A tyrosine near the amino terminus of the target, a phytase-like domain-containing protein from Pseudomonas sp. SDI, sits in a loop and meets two helices of an 84-residue minibinder. All structures and binding outcomes here come from computation, not measurement.

Target sequence: MGYHEGPALGRGGMSVVSESDSYRYNVFRADDPTQLVGRMEGDGFVRSPENKILYRVNREGFSTKLGKMVGFTRDAGRDGATIVDEHGKALFSVIRV

Starting binder: QRPLSKKEIREYKRRFEVLKKEFERILGKVLEEGENASKADKERLKETHILMFKVLLKLGDNVDDSMIKFFWAQKDAVNAIMRQ

A model of the two together, with the target as the first chain:
């Protein structure tokens, strides 16, 4: 855990759902699409509705703001992605605004 | 790790700001010198960035979003510079 965890915020990783374009995304719980967890504004972070940083977005998926991986990107495309845990269980749905 | 006192939180945040200013000074020098930047300055830049990370780890839940944003925004630059 730590300094070398995952790549820096670049154009790699979740380029379709990250800072590569002006697209914005809503992040919902995978088990409840009515439960908005936060939003992605393309600067490499997921923020709560109260505008607080919840997760960092890197090439592999979402991490804590200190770099510990929370979930991994699957099925990434222009319209979004799924974030799964290490066992493949869906945690979040990333859906283009 | 045990909770930090309010005084400790203030001191670690102040230490982060000192490290940030030093990081910015070295980064500015390395970027201006380009290919001519010394290996010692590049290594010091990375060392300073690592020290900032260690302060963030001490702060834990007490970190400000601005500190997190700055730290991660500079990681790509540090990595690119170290590859030169």
């Amino acid at each position: 855990m730590g300094y070398h965890e995952g790549p820096a915020l670049g154009r790699g990783g979740m380029s379709v759902v990250s800072e590569s374009d002006s697209y914005r995304y809503n992040v919902f719980r995978a088990d409840d699409p009515t439960q908005l967890v936060g939003r992605m504004e393309g600067d490499g972070f997921v923020r709560s509705p109260e505008n607080k940083i919840l997760y960092r977005v890197n090439r592999e998926g979402f991490s804590t703001k200190l770099g510990k991986m929370v979930g991994f990107t699957r099925d990434a495309g222009r319209d979004g992605a799924t974030i799964v845990d290490e066992h493949g269980k869906a945690l979040f749905s990333v859906i283009r605004v | 790790q045990r909770p930090l006192s309010k005084k400790e939180i203030r001191e670690y945040k102040r230490r982060f700001e000192v490290l940030k200013k030093e990081f910015e000074r070295i980064l500015g020098k390395v970027l201006e010198e380009g290919e001519n930047a010394s290996k010692a300055d590049k290594e010091r830049l990375k060392e300073t960035h690592i020290l900032m990370f260690k302060v963030l780890l001490k702060l834990g839940d007490n970190v400000d979003d601005s500190m997190i944003k700055f730290f991660w925004a500079q990681k790509d630059a540090v990595n690119a510079i170290m590859r030169q």

That tyrosine, Tyr3, is surrounded by the binder's His49, Ile50 and Phe53 from helix 2, and Phe71 and Lys75 from helix 3. Helix 3 also lies against a second target patch, including Phe45, Ile53, Arg56, Lys65 and Leu66. Each trial mutates the current lead, initially the starting binder.

## Trial 1: K75F and D76V

With K75F and D76V, predicted binding stays about level with the current lead. In helix 3, Phe75 touches target Met1, Gly2, Tyr3, Gly10 and Arg11, but cannot keep lysine's hydrogen bond to the Tyr3 backbone. Binder position 76 stays peripheral, and the binder shifts. Added packing may merely offset the lost bond. Neither mutation is kept.

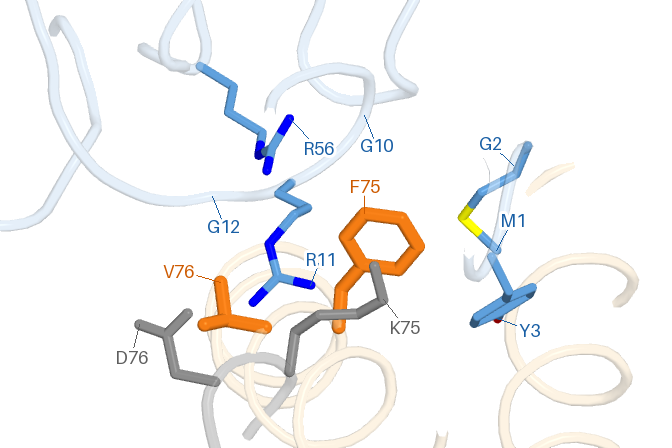
K75F and D76V, with old side chains gray, new ones orange, and target residues, including Met1, Tyr3 and Arg11, blue. These views use one predicted model apiece and draw its polar contacts as dashes; the text follows the consensus of the predictions, so the two can differ.

## Trial 2: A73Y and K75Y

Against the current lead, A73Y and K75Y are predicted to make a better binder. Its Tyr75 lies against target Met1, Gly2 and Tyr3, and hydrogen-bonds to the backbone of Gly2 instead of Tyr3. Tyrosine offers both a ring and a polar tip, which plausibly suits this loop. Binder position 73 makes no lasting contact before or after, although its contribution cannot be separated. Both mutations carry forward.

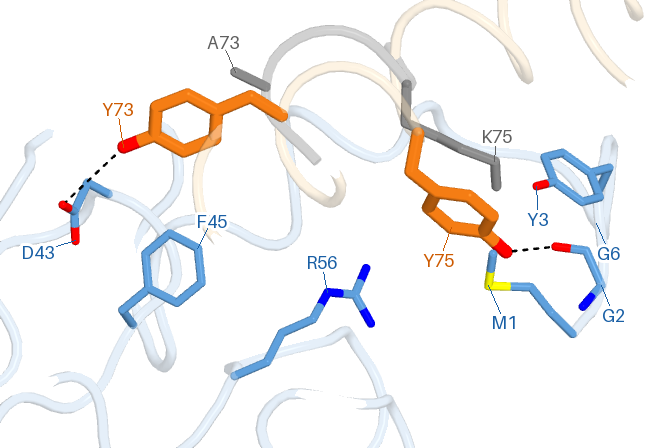
A73Y and K75Y with target Met1, Gly2, Tyr3 and Arg56.

## Trial 3: F71L and R83A

Carrying F71L and R83A, the binder is expected to bind worse than the current lead. Helix 3 loses two contacts: Phe71's ring against target Met1, and Arg83's hydrogen bond to the target's Gly6 backbone. Either loss could outweigh the new packing on target Leu66. The pair is dropped.

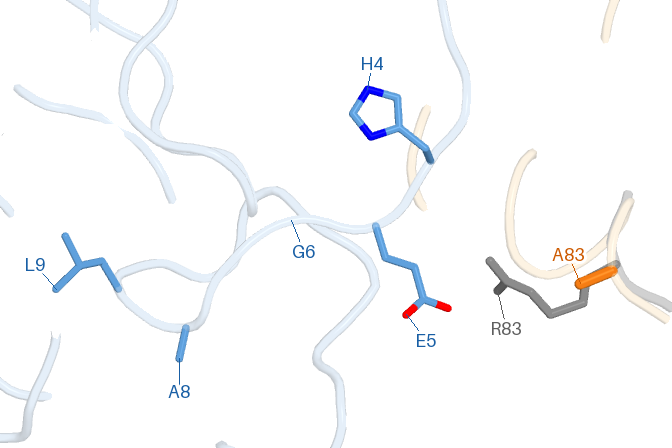
R83A near target His4, Glu5 and Gly6.

## Trial 4: F53H

The F53H variant's predicted affinity increases. In helix 2, histidine preserves phenylalanine's contact with target Met1 and adds a hydrogen bond to the target's Leu66 backbone, so a polar ring seems to serve both patches. Elsewhere, binder Asp76 gains a salt bridge to target Arg56, while binder Arg83 loses its backbone bond. F53H is kept.

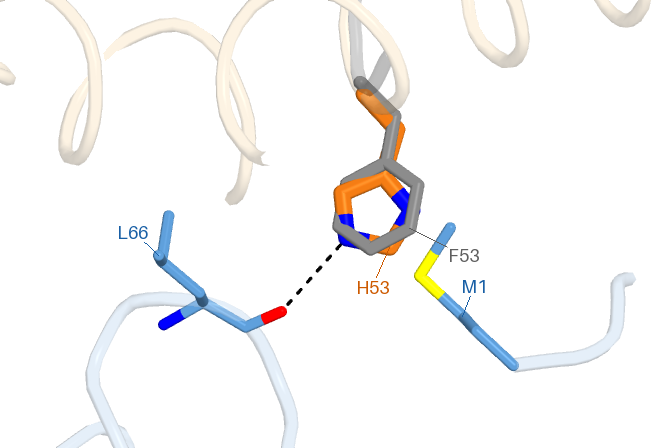
F53H with target Met1 and Leu66.

## Trial 5: L51A, D65N and D76E

Together, L51A, D65N and D76E are computed to be favorable. Early in helix 3, Asn65 retains aspartate's bond to the target's Ile53 backbone and adds one to that of Asn51, plausibly because an amide can donate as well as accept. Binder Glu76 maintains the bridge to target Arg56, and position 51 in helix 2 stays off the interface. No mutation can take sole credit, and all three carry forward.

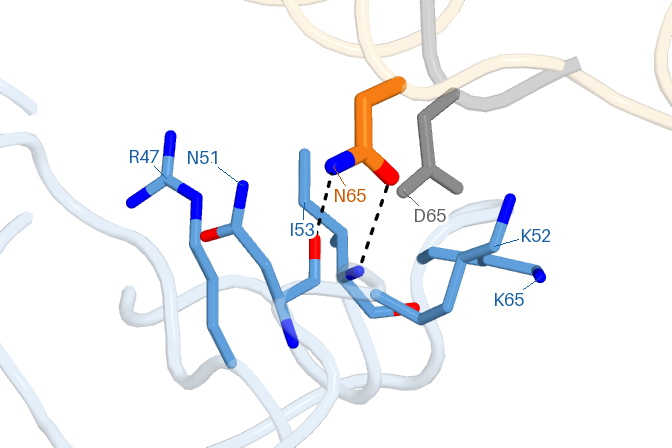
D65N near target Asn51, Ile53 and Lys65.

## Trial 6: L56N, E76A and M82I

The combination of L56N, E76A and M82I greatly hurts predicted binding. No reliable complex emerges, so we reason from the current lead. Alanine cannot bridge to target Arg56, isoleucine reshapes a contact with target His4, and asparagine puts a polar group near target Leu66. Any of these could contribute, and none is kept.

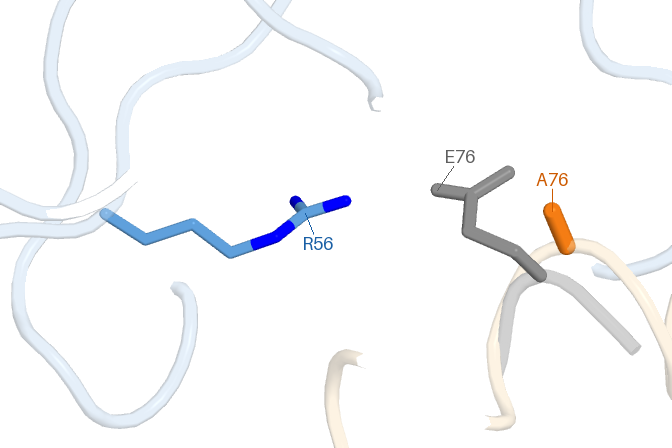
E76A beside target Arg56, overlaid on the current lead's pose.

## Trial 7: L56V, D61Q and N79L

With L56V, D61Q and N79L, predicted binding deteriorates sharply. In helix 3, Leu79 still touches target Tyr3 but loses asparagine's packing and backbone bond with target His4. Binder positions 56 and 61 only graze the target before and after, while binder Trp72 loses contact with target Leu66. The cause is not isolated, and the current lead stands.

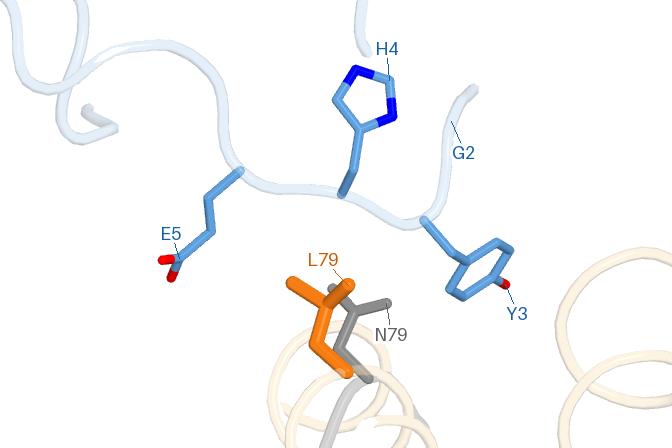
N79L near target Tyr3 and His4.

## Trial 8: W72Y

Against the current lead, W72Y is predicted to make a poorer binder. Trp72, in helix 3, spans target Met1, Phe45, Arg56, Leu66 and Gly67. Tyrosine adds a hydrogen bond to the Gly67 backbone but no longer packs against Leu66 or Gly67. The broad indole surface appears worth more than the extra bond, and tryptophan stays.

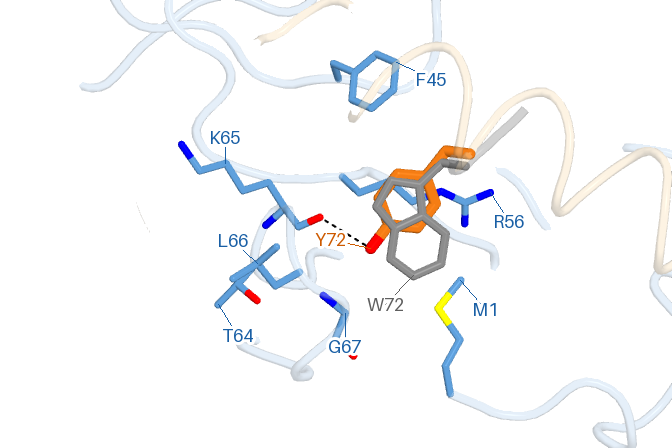
W72Y among target Met1, Phe45, Arg56, Leu66 and Gly67.

## Trial 9: N79V and R83A

Carrying N79V and R83A, the binder is expected to bind much like the current lead. Both positions, late in helix 3, give up contact with target His4, while valine still touches target Tyr3. Those His4 contacts therefore seem dispensable. Neither mutation is adopted.

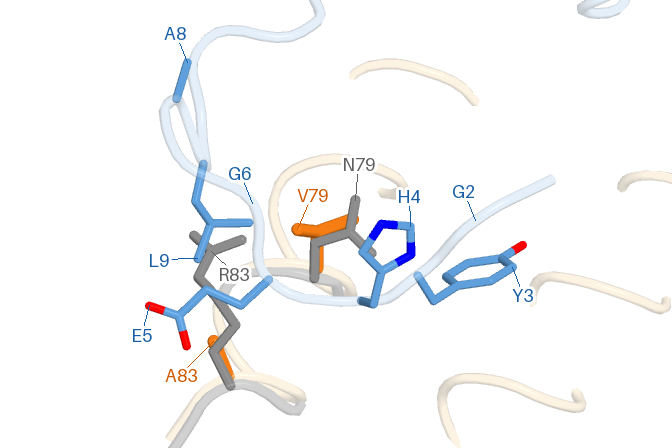
N79V and R83A near target Tyr3, His4 and Glu5.

## Trial 10: I50Y, H53K and F71I

For the variant with I50Y, H53K and F71I, predicted affinity falls steeply. Binder Tyr50 only brushes target Tyr3, where isoleucine fitted against it. Binder Lys53 touches target Leu66 without histidine's backbone bond. The binder shifts, and its positions 53, 71 and 72 all lose target Met1, suggesting that the cradle for the target's amino terminus comes apart. The set is discarded.

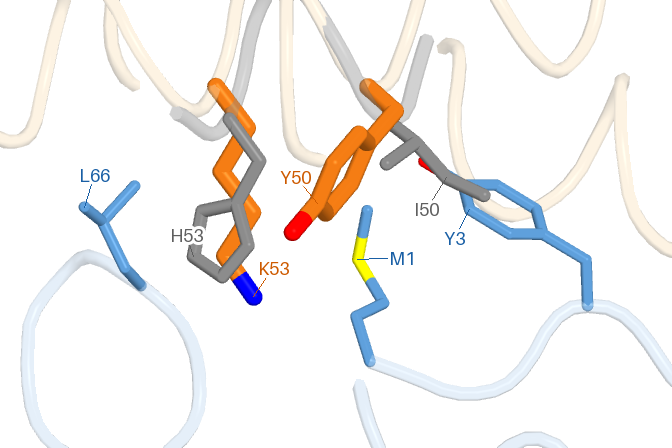
I50Y and H53K with target Met1, Tyr3 and Leu66.

## Trial 11: G60Y, V63Q and N79L

Together, G60Y, V63Q and N79L are computed to be strongly unfavorable. The binder cannot be placed with confidence. In the current lead, Gly60 and Val63 occupy the loop between helices 2 and 3, with valine against target Lys65. Replacing a flexible glycine and a compact hydrophobe may disturb that loop, though N79L could also contribute. All are dropped.

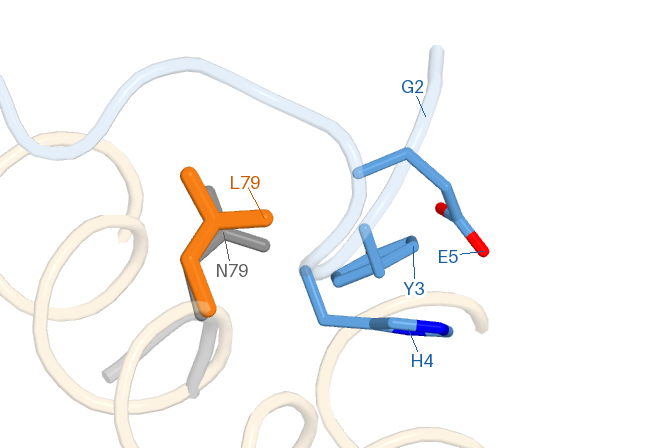
N79L near target Tyr3 and His4, overlaid on the current lead's pose.

## Trial 12: L57Y, I68M and Y75F

The combination of L57Y, I68M and Y75F severely hurts predicted binding. There is no dependable structure to inspect. In the current lead, Leu57 meets target Leu66, and Ile68 fits against target Phe45, Ile53 and Lys65. The replacements may fit poorly, and removing the hydroxyl of binder Tyr75 probably costs its bond to target Gly2. None carries forward.

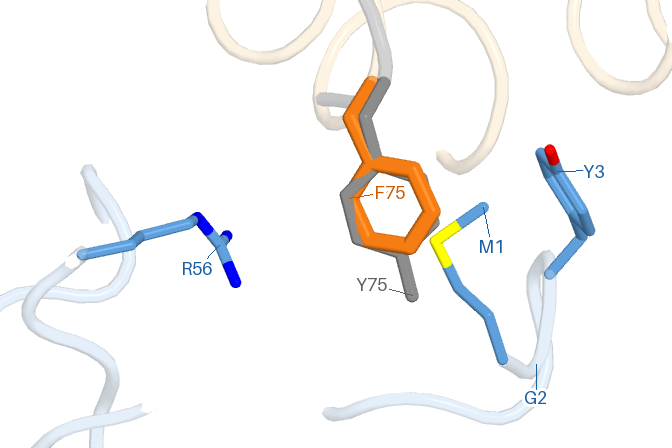
Y75F near target Met1, Gly2 and Tyr3, overlaid on the current lead's pose.

## Trial 13: N79V

With N79V, predicted binding is essentially unchanged. Valine loses the bond to target His4 and only skims target Gly2 and Tyr3. Losing that bond is thus unlikely by itself to explain trials 7 and 11, although leucine could bring problems of its own. The binder keeps Asn79.

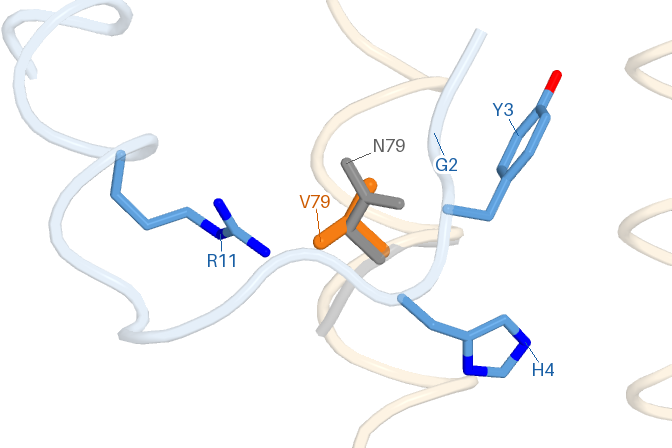
N79V with target Gly2, Tyr3 and His4.

## Trial 14: E47D

Against the current lead, E47D is predicted to leave binding about the same. Neither acid at this helix 2 position makes a lasting target contact, so shortening the side chain while preserving its charge presumably disturbs little. Glutamate stays.

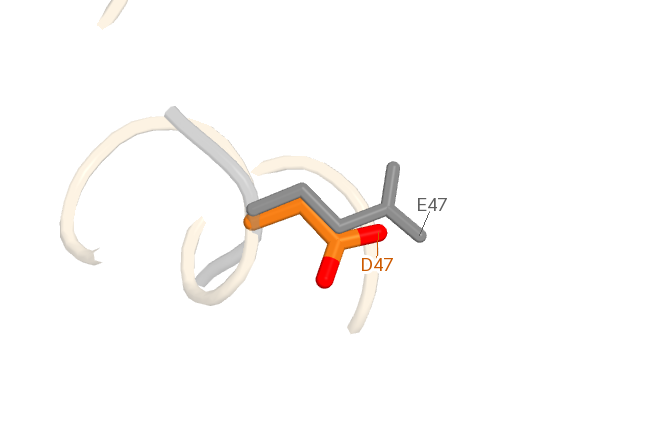
E47D, with no target residue near enough to draw.

## Trial 15: H49M and H53Y

Carrying H49M and H53Y, the binder is expected to bind far worse than the current lead. In helix 2, Met49 loses histidine's hydrogen bond and packing with target Tyr3. Binder Tyr53 still bonds to the target's Leu66 backbone but leaves target Met1. As the binder shifts, its Lys46 and Ile50 also release Tyr3. The histidines may together position this helix, and both are retained.

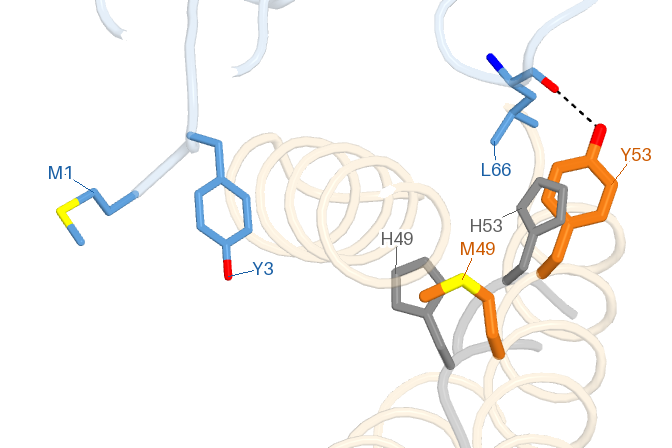
H49M and H53Y with target Met1, Tyr3 and Leu66.

## Trial 16: N65W

The N65W variant's predicted affinity drops greatly. No trustworthy bound arrangement is found. Binder Asn65 bonds to the backbone of target Asn51 and Ile53, and a bulky indole probably can neither fit there nor reproduce both bonds. Asparagine stays.

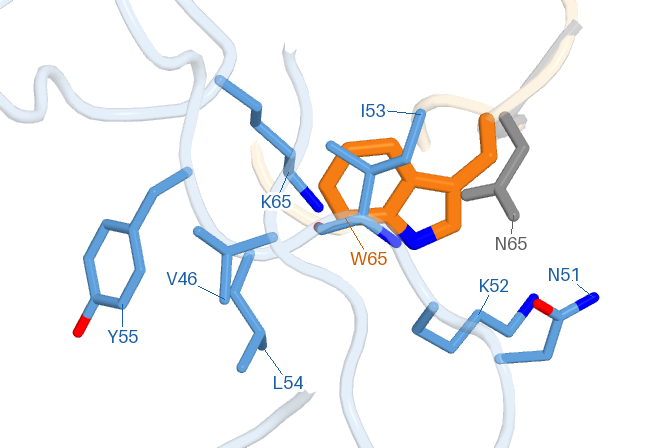
N65W near target Asn51, Ile53 and Lys65, overlaid on the current lead's pose.

## The resulting design

The best design is that of trial 5, carrying L51A, F53H, D65N, A73Y, K75Y and D76E. It is predicted to bind far better than the start, with a confidently modelled interface.

Final binder: QRPLSKKEIREYKRRFEVLKKEFERILGKVLEEGENASKADKERLKETHIAMHKVLLKLGDNVDNSMIKFFWYQYEAVNAIMRQ

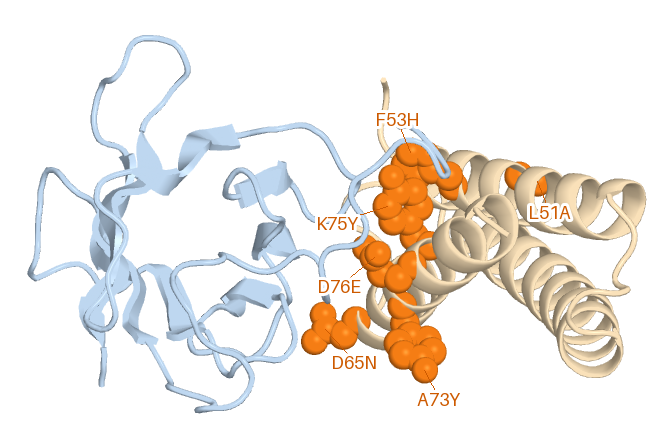
The final complex, with the target pale blue, the binder pale orange, and side chains differing from the start as orange spheres.

The predictions favor a binder that wraps target Met1 and Tyr3 while hydrogen-bonding to loop backbone. On the binder, this suggests polar rings at His49, His53 and Tyr75, supported by hydrophobic Ile50 and Phe71. At the second patch, they favor the binder's broad Trp72, small amide Asn65 and aliphatic Ile68, with an acid at position 76 facing target Arg56. Single mutations support the choices at binder positions 53, 65 and 72; the rest are inferred from contacts and combined mutations.

The predictions argue against a bulky residue at binder position 65, a smaller ring at 72, and combinations that loosen the hold on target Met1 and Tyr3. The binder's edges appear more forgiving, accepting aspartate at 47 and valine at 79, the latter with or without alanine at 83.